Interviewer: What surface does this minibinder cover? The target is a lipocalin-like domain-containing protein from Mangrovimonas sp.

Target sequence: MKHLTTLFLLATVLSCSQKVDDIQQLNGYWEIEKVLMENGESKEYTVNETIDHFVVNEDLSGSRNKVRPLLDGSFITVTKDEKINLKEENKKWIITYQTDFFSWTETIQKLDADHLELINESHNTYIYKRYQSEKELEK

Starting binder: MIVDFYKFKDGHYRLTIIDTDTGEEFVFDFDDEAEFRKAAKLVQKFVVKNYGPLAEFRIKEID

Designer: It covers several strands and an aromatic loop carrying the target's Phe101 and Phe102, with Trp104 just beyond. The binder meets them mainly through its helix, its fourth strand and the loop between. All structures and binding changes here are computed predictions, not measurements.

Interviewer: Take R37T/Q44F. The binder's Arg37 hydrogen-bonds to the target's Asp100 backbone and lies against Phe101. Its Gln44 bonds to Thr99 and touches Phe102 and Trp104.

Designer: Computed binding goes down sharply, and no reliable placement emerges. Threonine is probably too short to replace arginine, and phenylalanine cannot make glutamine's hydrogen bond. Either could be responsible.

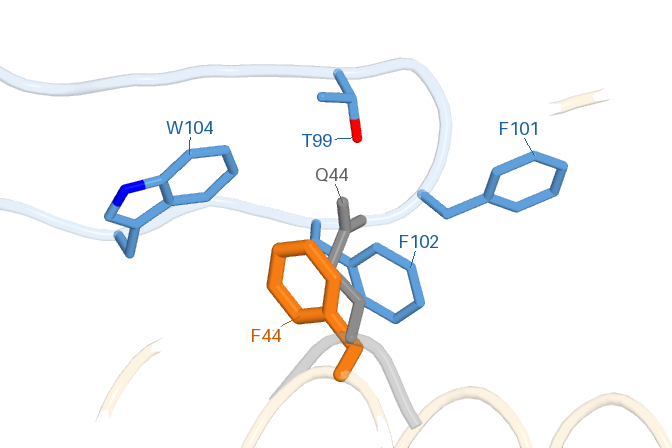
Q44F beside the target's Thr99, Phe101, Phe102 and Trp104, with the old side chain gray, the new one orange and target residues blue. Here and below, any dashes link polar atoms that lie close in one sampled model; the text counts only contacts that most of the models share.

Interviewer: What about Q44L/K45R? Gln44 changes again, along with the binder's Lys45, which rests on the target's Phe102.

Designer: Predicted binding is much weaker, with an uncertain pose. Both replacements for Gln44 remove its amide, suggesting that it matters, though neither comes alone.

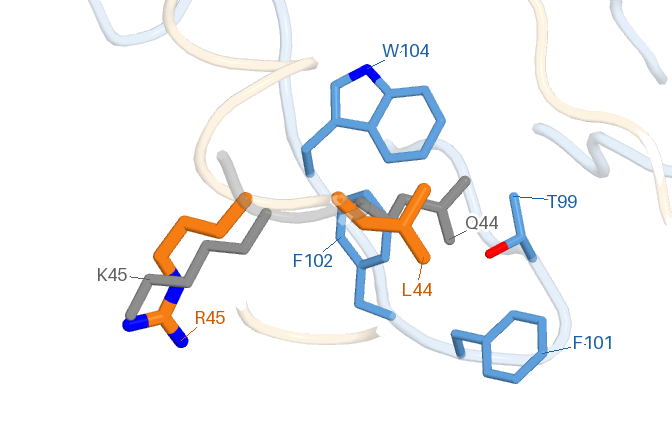
Q44L/K45R with the target's Thr99, Phe101, Phe102 and Trp104.

Interviewer: In A40S/F57Y, the binder's Ala40 starts against the target's Phe101, and its Phe57 against Trp104.

Designer: The pair is predicted to be harmless, without a gain, so the starting design remains the baseline. Both contacts persist, presumably because serine stays small and tyrosine keeps the ring.

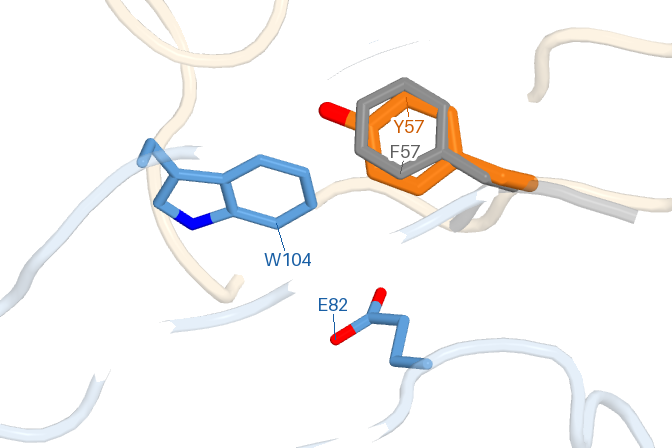
F57Y with the target's Glu82 and Trp104.

Interviewer: D21E lengthens a binder loop residue that has no consistent target contact. What happens?

Designer: Computed binding stays about level, and the edit is not kept. Glu21 forms a salt bridge with the target's Lys43, and the binder's Pro53 picks up Tyr128. An exposed salt bridge may add little because water already satisfies both charges.

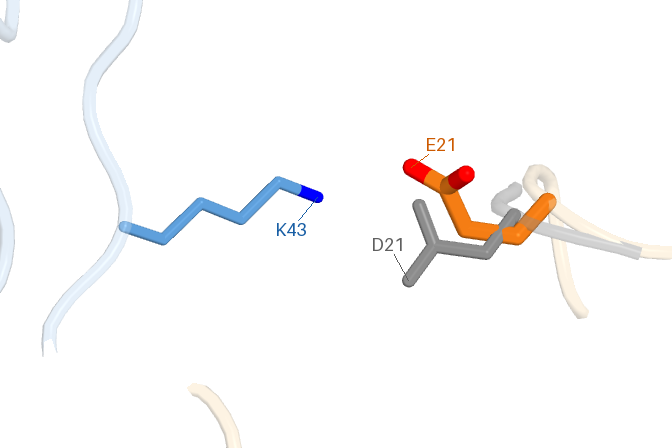
D21E with the target's Lys43.

Interviewer: And K41R, where the binder's lysine lies against the target's Phe102?

Designer: Predicted binding is essentially unchanged, so the baseline stands. Arginine keeps that contact and adds a hydrogen bond to the target's Phe101 backbone. Either long, basic side chain seems to serve.

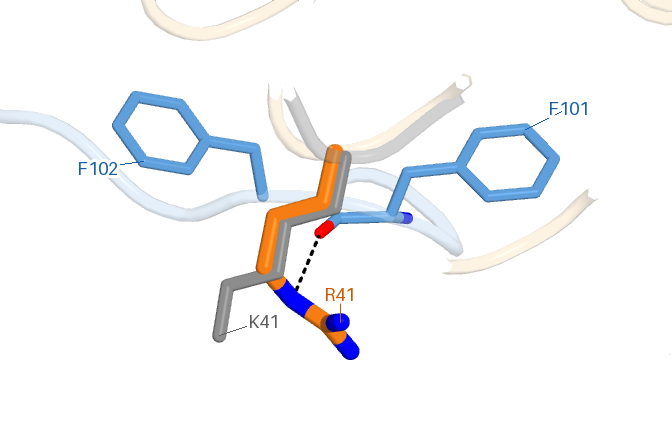
K41R with the target's Phe101 and Phe102.

Interviewer: Consider P53G/I59Q. The binder's Pro53 touches the target's Tyr126 and bonds through its backbone to Lys66. Its Ile59 has a backbone bond to Asp81 and packs against Asp81, Asp100 and Phe101.

Designer: This variant is predicted to bind better and becomes the baseline. Gly53 keeps only the Lys66 bond, and Gln59 rests on the target's Lys80. The binder also loses its Lys7 salt bridge to Asp100 and its Arg58 contact with Thr79. These losses don't explain the gain. Glycine may let the loop settle more comfortably, but the edits cannot be separated.

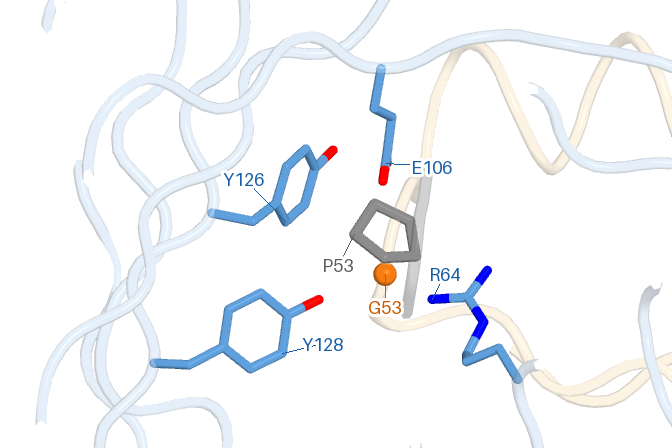
P53G with the target's Arg64, Glu106, Tyr126 and Tyr128.

Interviewer: How does G52A/F57R fare? The binder's Gly52 has a backbone bond to the target's Tyr126, and its Phe57 leans on Trp104.

Designer: It is predicted to bind far worse, with no dependable arrangement. Alanine may resist a backbone shape that glycine allows, while arginine puts a charge where two aromatic side chains met.

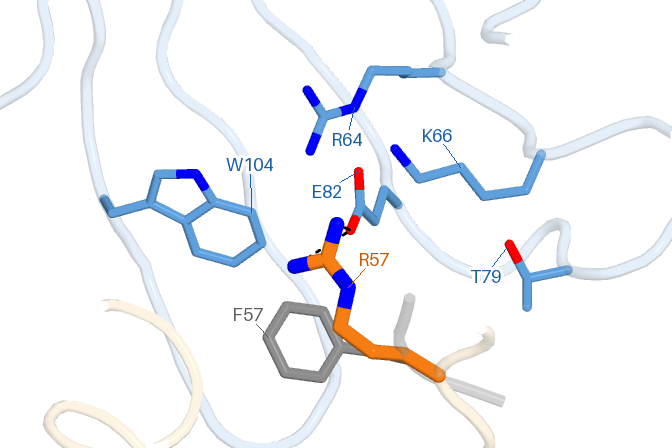
F57R with the target's Arg64, Lys66, Thr79, Glu82 and Trp104.

Interviewer: K45M/G53W replaces the binder lysine on the target's Phe102 and the glycine bonded to Lys66.

Designer: Computed binding goes down steeply, leaving the pose unresolved. Tryptophan may overcrowd a loop that accommodates proline or glycine, although losing the lysine could contribute.

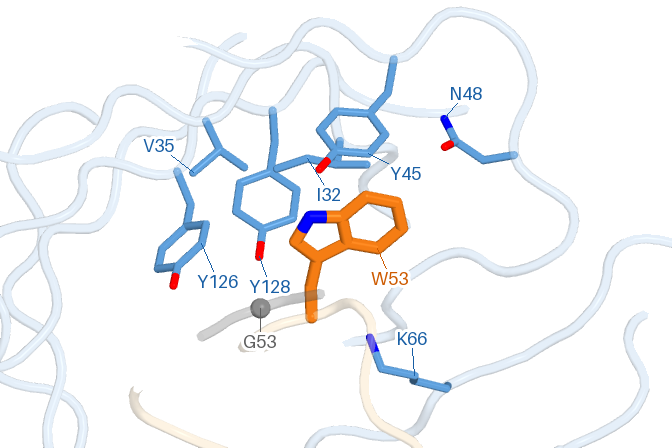
G53W with the target's Ile32, Val35, Tyr45, Asn48, Lys66, Tyr126 and Tyr128.

Interviewer: Then V48I/E56L. The binder's Val48 touches the target's Phe102 and Trp104, and its Glu56 touches Lys66 and Thr79.

Designer: Predicted binding is weaker. Both new residues keep those neighbours, but a salt bridge that the baseline makes from its Asp21 to the target's Lys43 disappears. Leucine gives up a negative charge beside Lys66, a plausible cost, and isoleucine may fit less snugly.

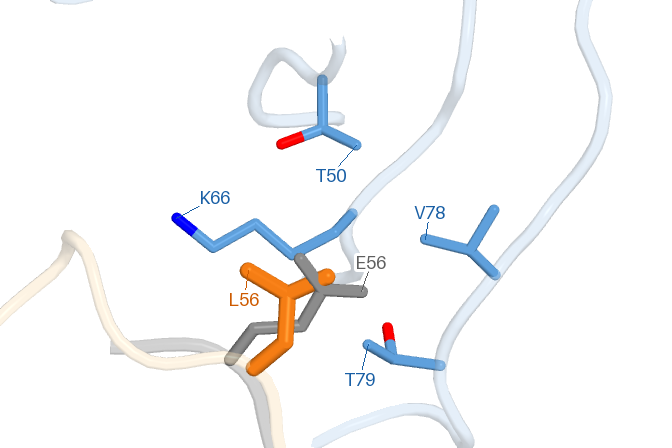
E56L with the target's Thr50, Lys66, Val78 and Thr79.

Interviewer: What of R37K/A55D? The binder's Arg37 holds the target's Asp100 backbone and Phe101, while its Ala55 only grazes Lys66.

Designer: Together they are predicted to be very harmful, and the binder has no trustworthy position. Lysine keeps the charge but lacks arginine's flat bonding group. Aspartate also tends to suit strands poorly, so either edit could be at fault.

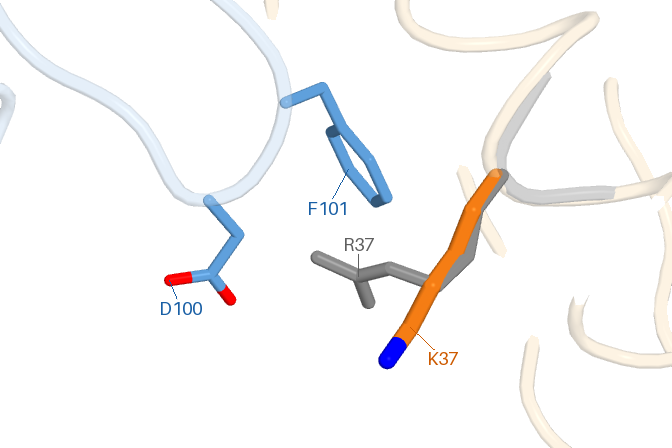
R37K with the target's Asp100 and Phe101, the variant laid onto the earlier design's pose.

Interviewer: A55E/F57Y revisits that binder alanine near the target's Lys66, along with the ring on Trp104.

Designer: Predicted binding is far weaker, again without a credible pose. Tyr57 was tolerated on the earlier baseline, so suspicion falls on Glu55. Both acids at this position accompany large drops despite the nearby lysine, perhaps because there is little room.

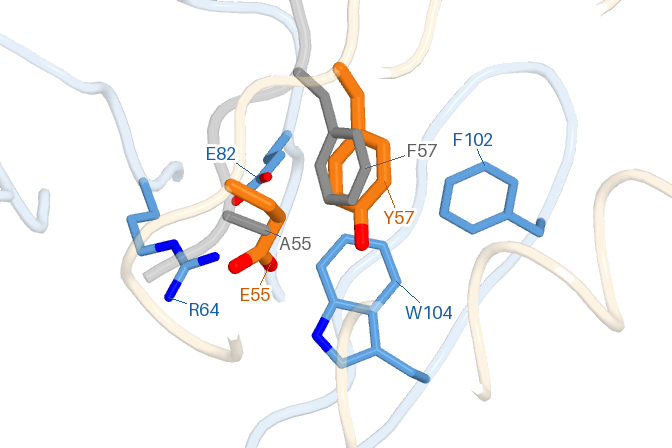
A55E/F57Y with the target's Arg64, Glu82, Phe102 and Trp104.

Interviewer: D4N/K60E alters the binder's first and fourth strands, at residues with no lasting target contact.

Designer: Computed binding goes up, and this is the new baseline. Neither new residue engages the target. Elsewhere, the binder's Lys49 gains a backbone bond to Asn120, its Glu56 packs against Thr50, and its Arg58 comes near the like-charged Arg68. The effect looks indirect, possibly a small adjustment of the strands.

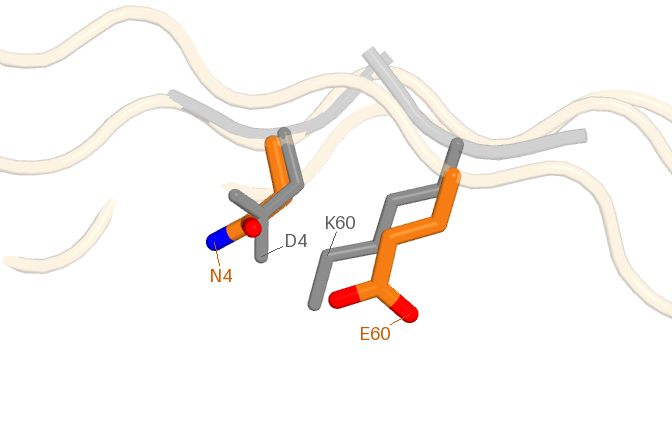
D4N/K60E, with no target residue close enough to draw.

Interviewer: In F5M/K45E, the binder's Phe5 starts on the target's Phe101 and its Lys45 on Phe102.

Designer: That variant is predicted to bind worse. Both contacts survive, but the binder's Gln44 leaves Trp104 and its Lys49 loses the Asn120 bond. Losing the ring or reversing the charge may shift the helix.

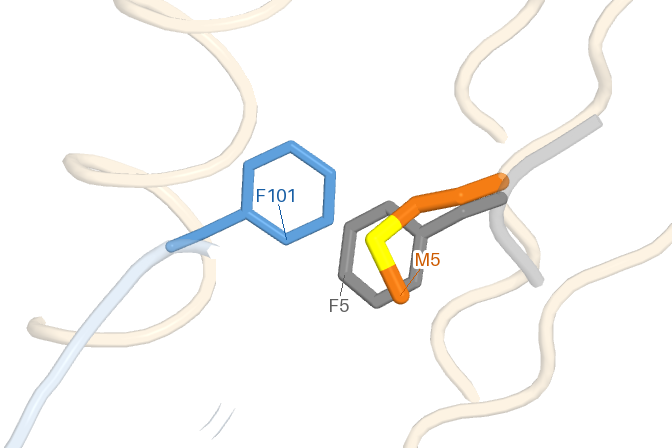
F5M with the target's Phe101.

Interviewer: How about E56R/Q59N? The binder's Glu56 hydrogen-bonds to the target's Thr50 and touches Lys66, and its Gln59 rests on Lys80.

Designer: Computed binding goes down a long way, and the placement is unreliable. Arginine would bring a positive charge beside Lys66, making repulsion likely, though the shorter Asn59 may also matter.

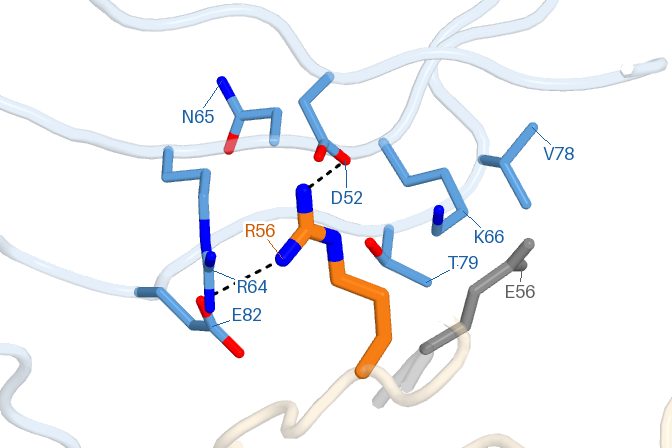
E56R with the target's Asp52, Arg64, Asn65, Lys66, Val78, Thr79 and Glu82.

Interviewer: K9S shortens a binder loop lysine that has no regular partner on the target.

Designer: It is predicted to be harmless, with no real benefit, and is not carried forward. Serine finds no partner either, as expected away from the interface.

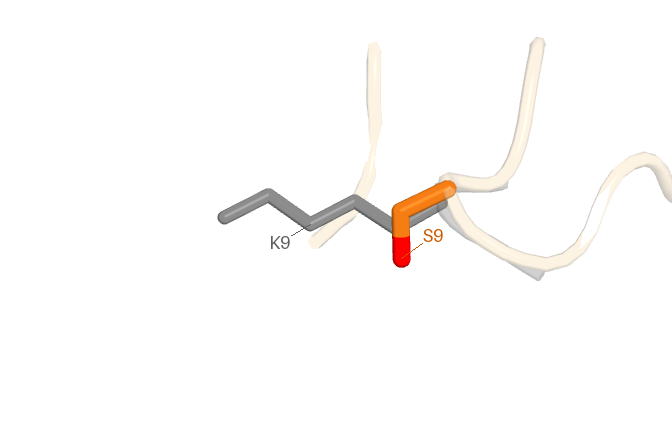
K9S, with no target residue near enough to show.

Interviewer: And K41L/R58H? The binder's Lys41 lies on the target's Phe102, and its Arg58 touches Val78, close to Arg68.

Designer: Predicted binding is weaker. Leu41 keeps Phe102, while His58 bonds to the Val78 backbone and touches Val78 and Thr79. The binder's Gln59 moves from Lys80 to Asp100, its Lys49 loses the Asn120 bond, and its Glu56 stops packing on Thr50. Those shifts, or the lost charge at position 41, may outweigh any relief from repulsion.

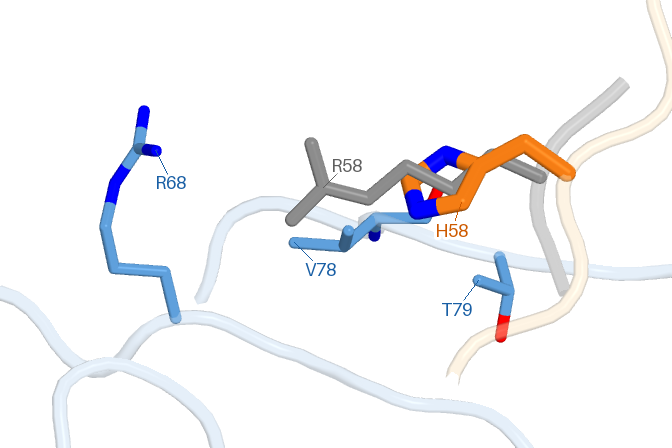
R58H with the target's Arg68, Val78 and Thr79.

Interviewer: G52R/E56Q changes the binder glycine bonded to the target's Tyr126 and the glutamate at Thr50 and Lys66.

Designer: It is predicted to bind much worse. Arg52 has no stable contact, and Gln56 keeps Lys66 but loses Thr50. The binder's Leu54 also leaves Val35, and its Lys49 loses Asn120. As with alanine, replacing Gly52 may distort the loop, and glutamine removes the charge beside Lys66.

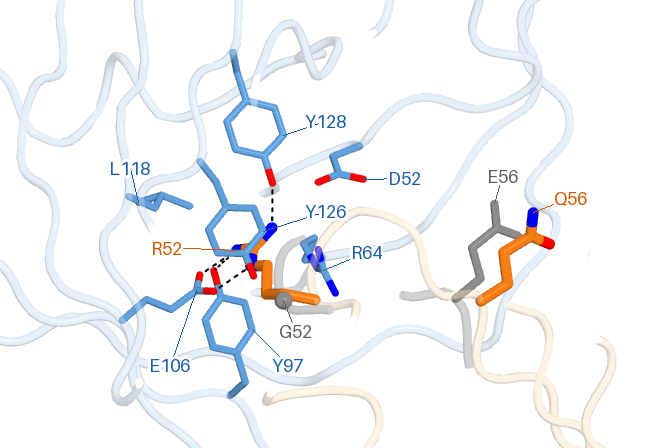
G52R/E56Q with the target's Asp52, Arg64, Tyr97, Glu106, Leu118, Tyr126 and Tyr128.

Interviewer: What does K7I do? In this baseline, the binder's Lys7 has no persistent target contact.

Designer: The edit is predicted to be helpful and joins the baseline. Ile7 makes no steady contact either, so contacts offer no explanation. Isoleucine favors strands and may firm up the binder's sheet.

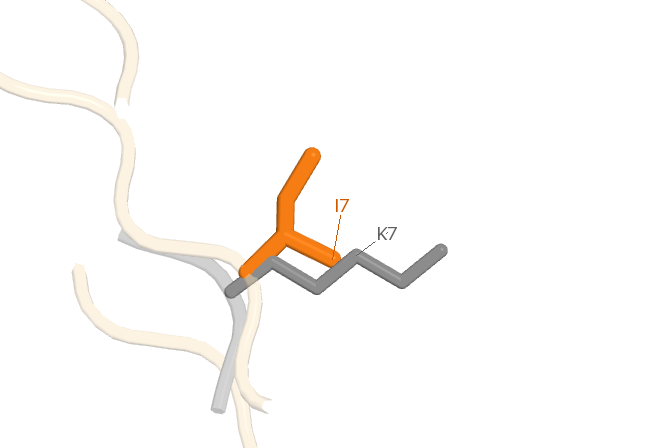
K7I, with no target residue close enough to appear.

Interviewer: Take E56H/R58Y. The binder's Glu56 meets the target's Thr50 and Lys66, and its Arg58 sits by Val78 and Arg68.

Designer: Computed binding goes down heavily, with no convincing pose. Every replacement of Glu56 accompanies a decline, which suggests the acid matters, although each comes with another edit.

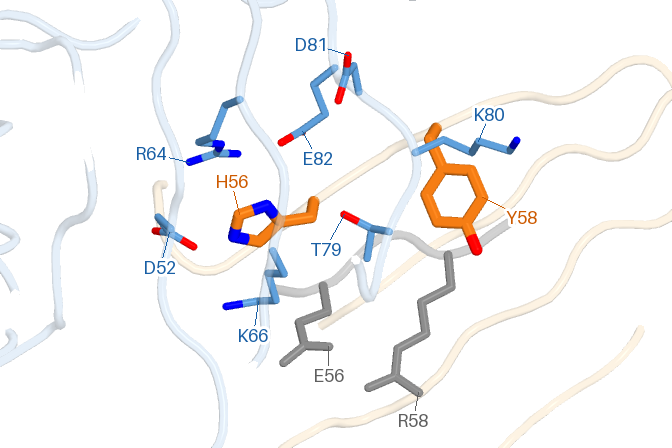
E56H/R58Y with the target's Asp52, Arg64, Lys66, Thr79, Lys80, Asp81 and Glu82.

Interviewer: Which design is best overall?

Designer: The one carrying D4N/K7I/P53G/I59Q/K60E. Its predicted binding is far stronger than the starting design's, and its modelled interface is confident.

Final binder: MIVNFYIFKDGHYRLTIIDTDTGEEFVFDFDDEAEFRKAAKLVQKFVVKNYGGLAEFRQEEID

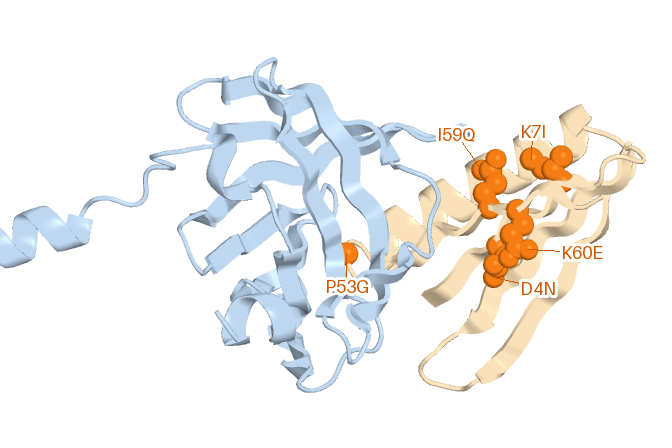
The whole final complex, with the target pale blue, the binder pale orange and side chains that differ from the start as orange spheres.

Interviewer: So what does this target want from a binder?

Designer: The predictions favor close packing around its aromatics: the binder's Phe5, Phe36 and a small residue at 40 against Phe101, the long Lys41 and Lys45 against Phe102, and Val48 and a ring at 57 against Trp104. Hydrogen bonds from the binder's Arg37 to the Asp100 backbone and from its Gln44 to Thr99 secure that patch.

In the binder's loop, they favor glycines at 52 and 53, bonding to the target's Tyr126 and Lys66, with hydrophobic Leu54 against Ile32, Val35, Tyr45 and Tyr126. The following strand does best with a small Ala55, an acidic Glu56 by the target's Thr50 and Lys66, and a polar Gln59, which ends up touching Lys80 and bonding to Asp100. Asn4, Ile7 and Glu60 appear to support the binder without steady target contacts.

They argue against bulk at binder positions 52 and 53, acids at 55, nonpolar replacements for Gln44, and losing the charge at 56 or the ring at 57. Those warnings rest on paired edits, so the blame on any single position remains an inference.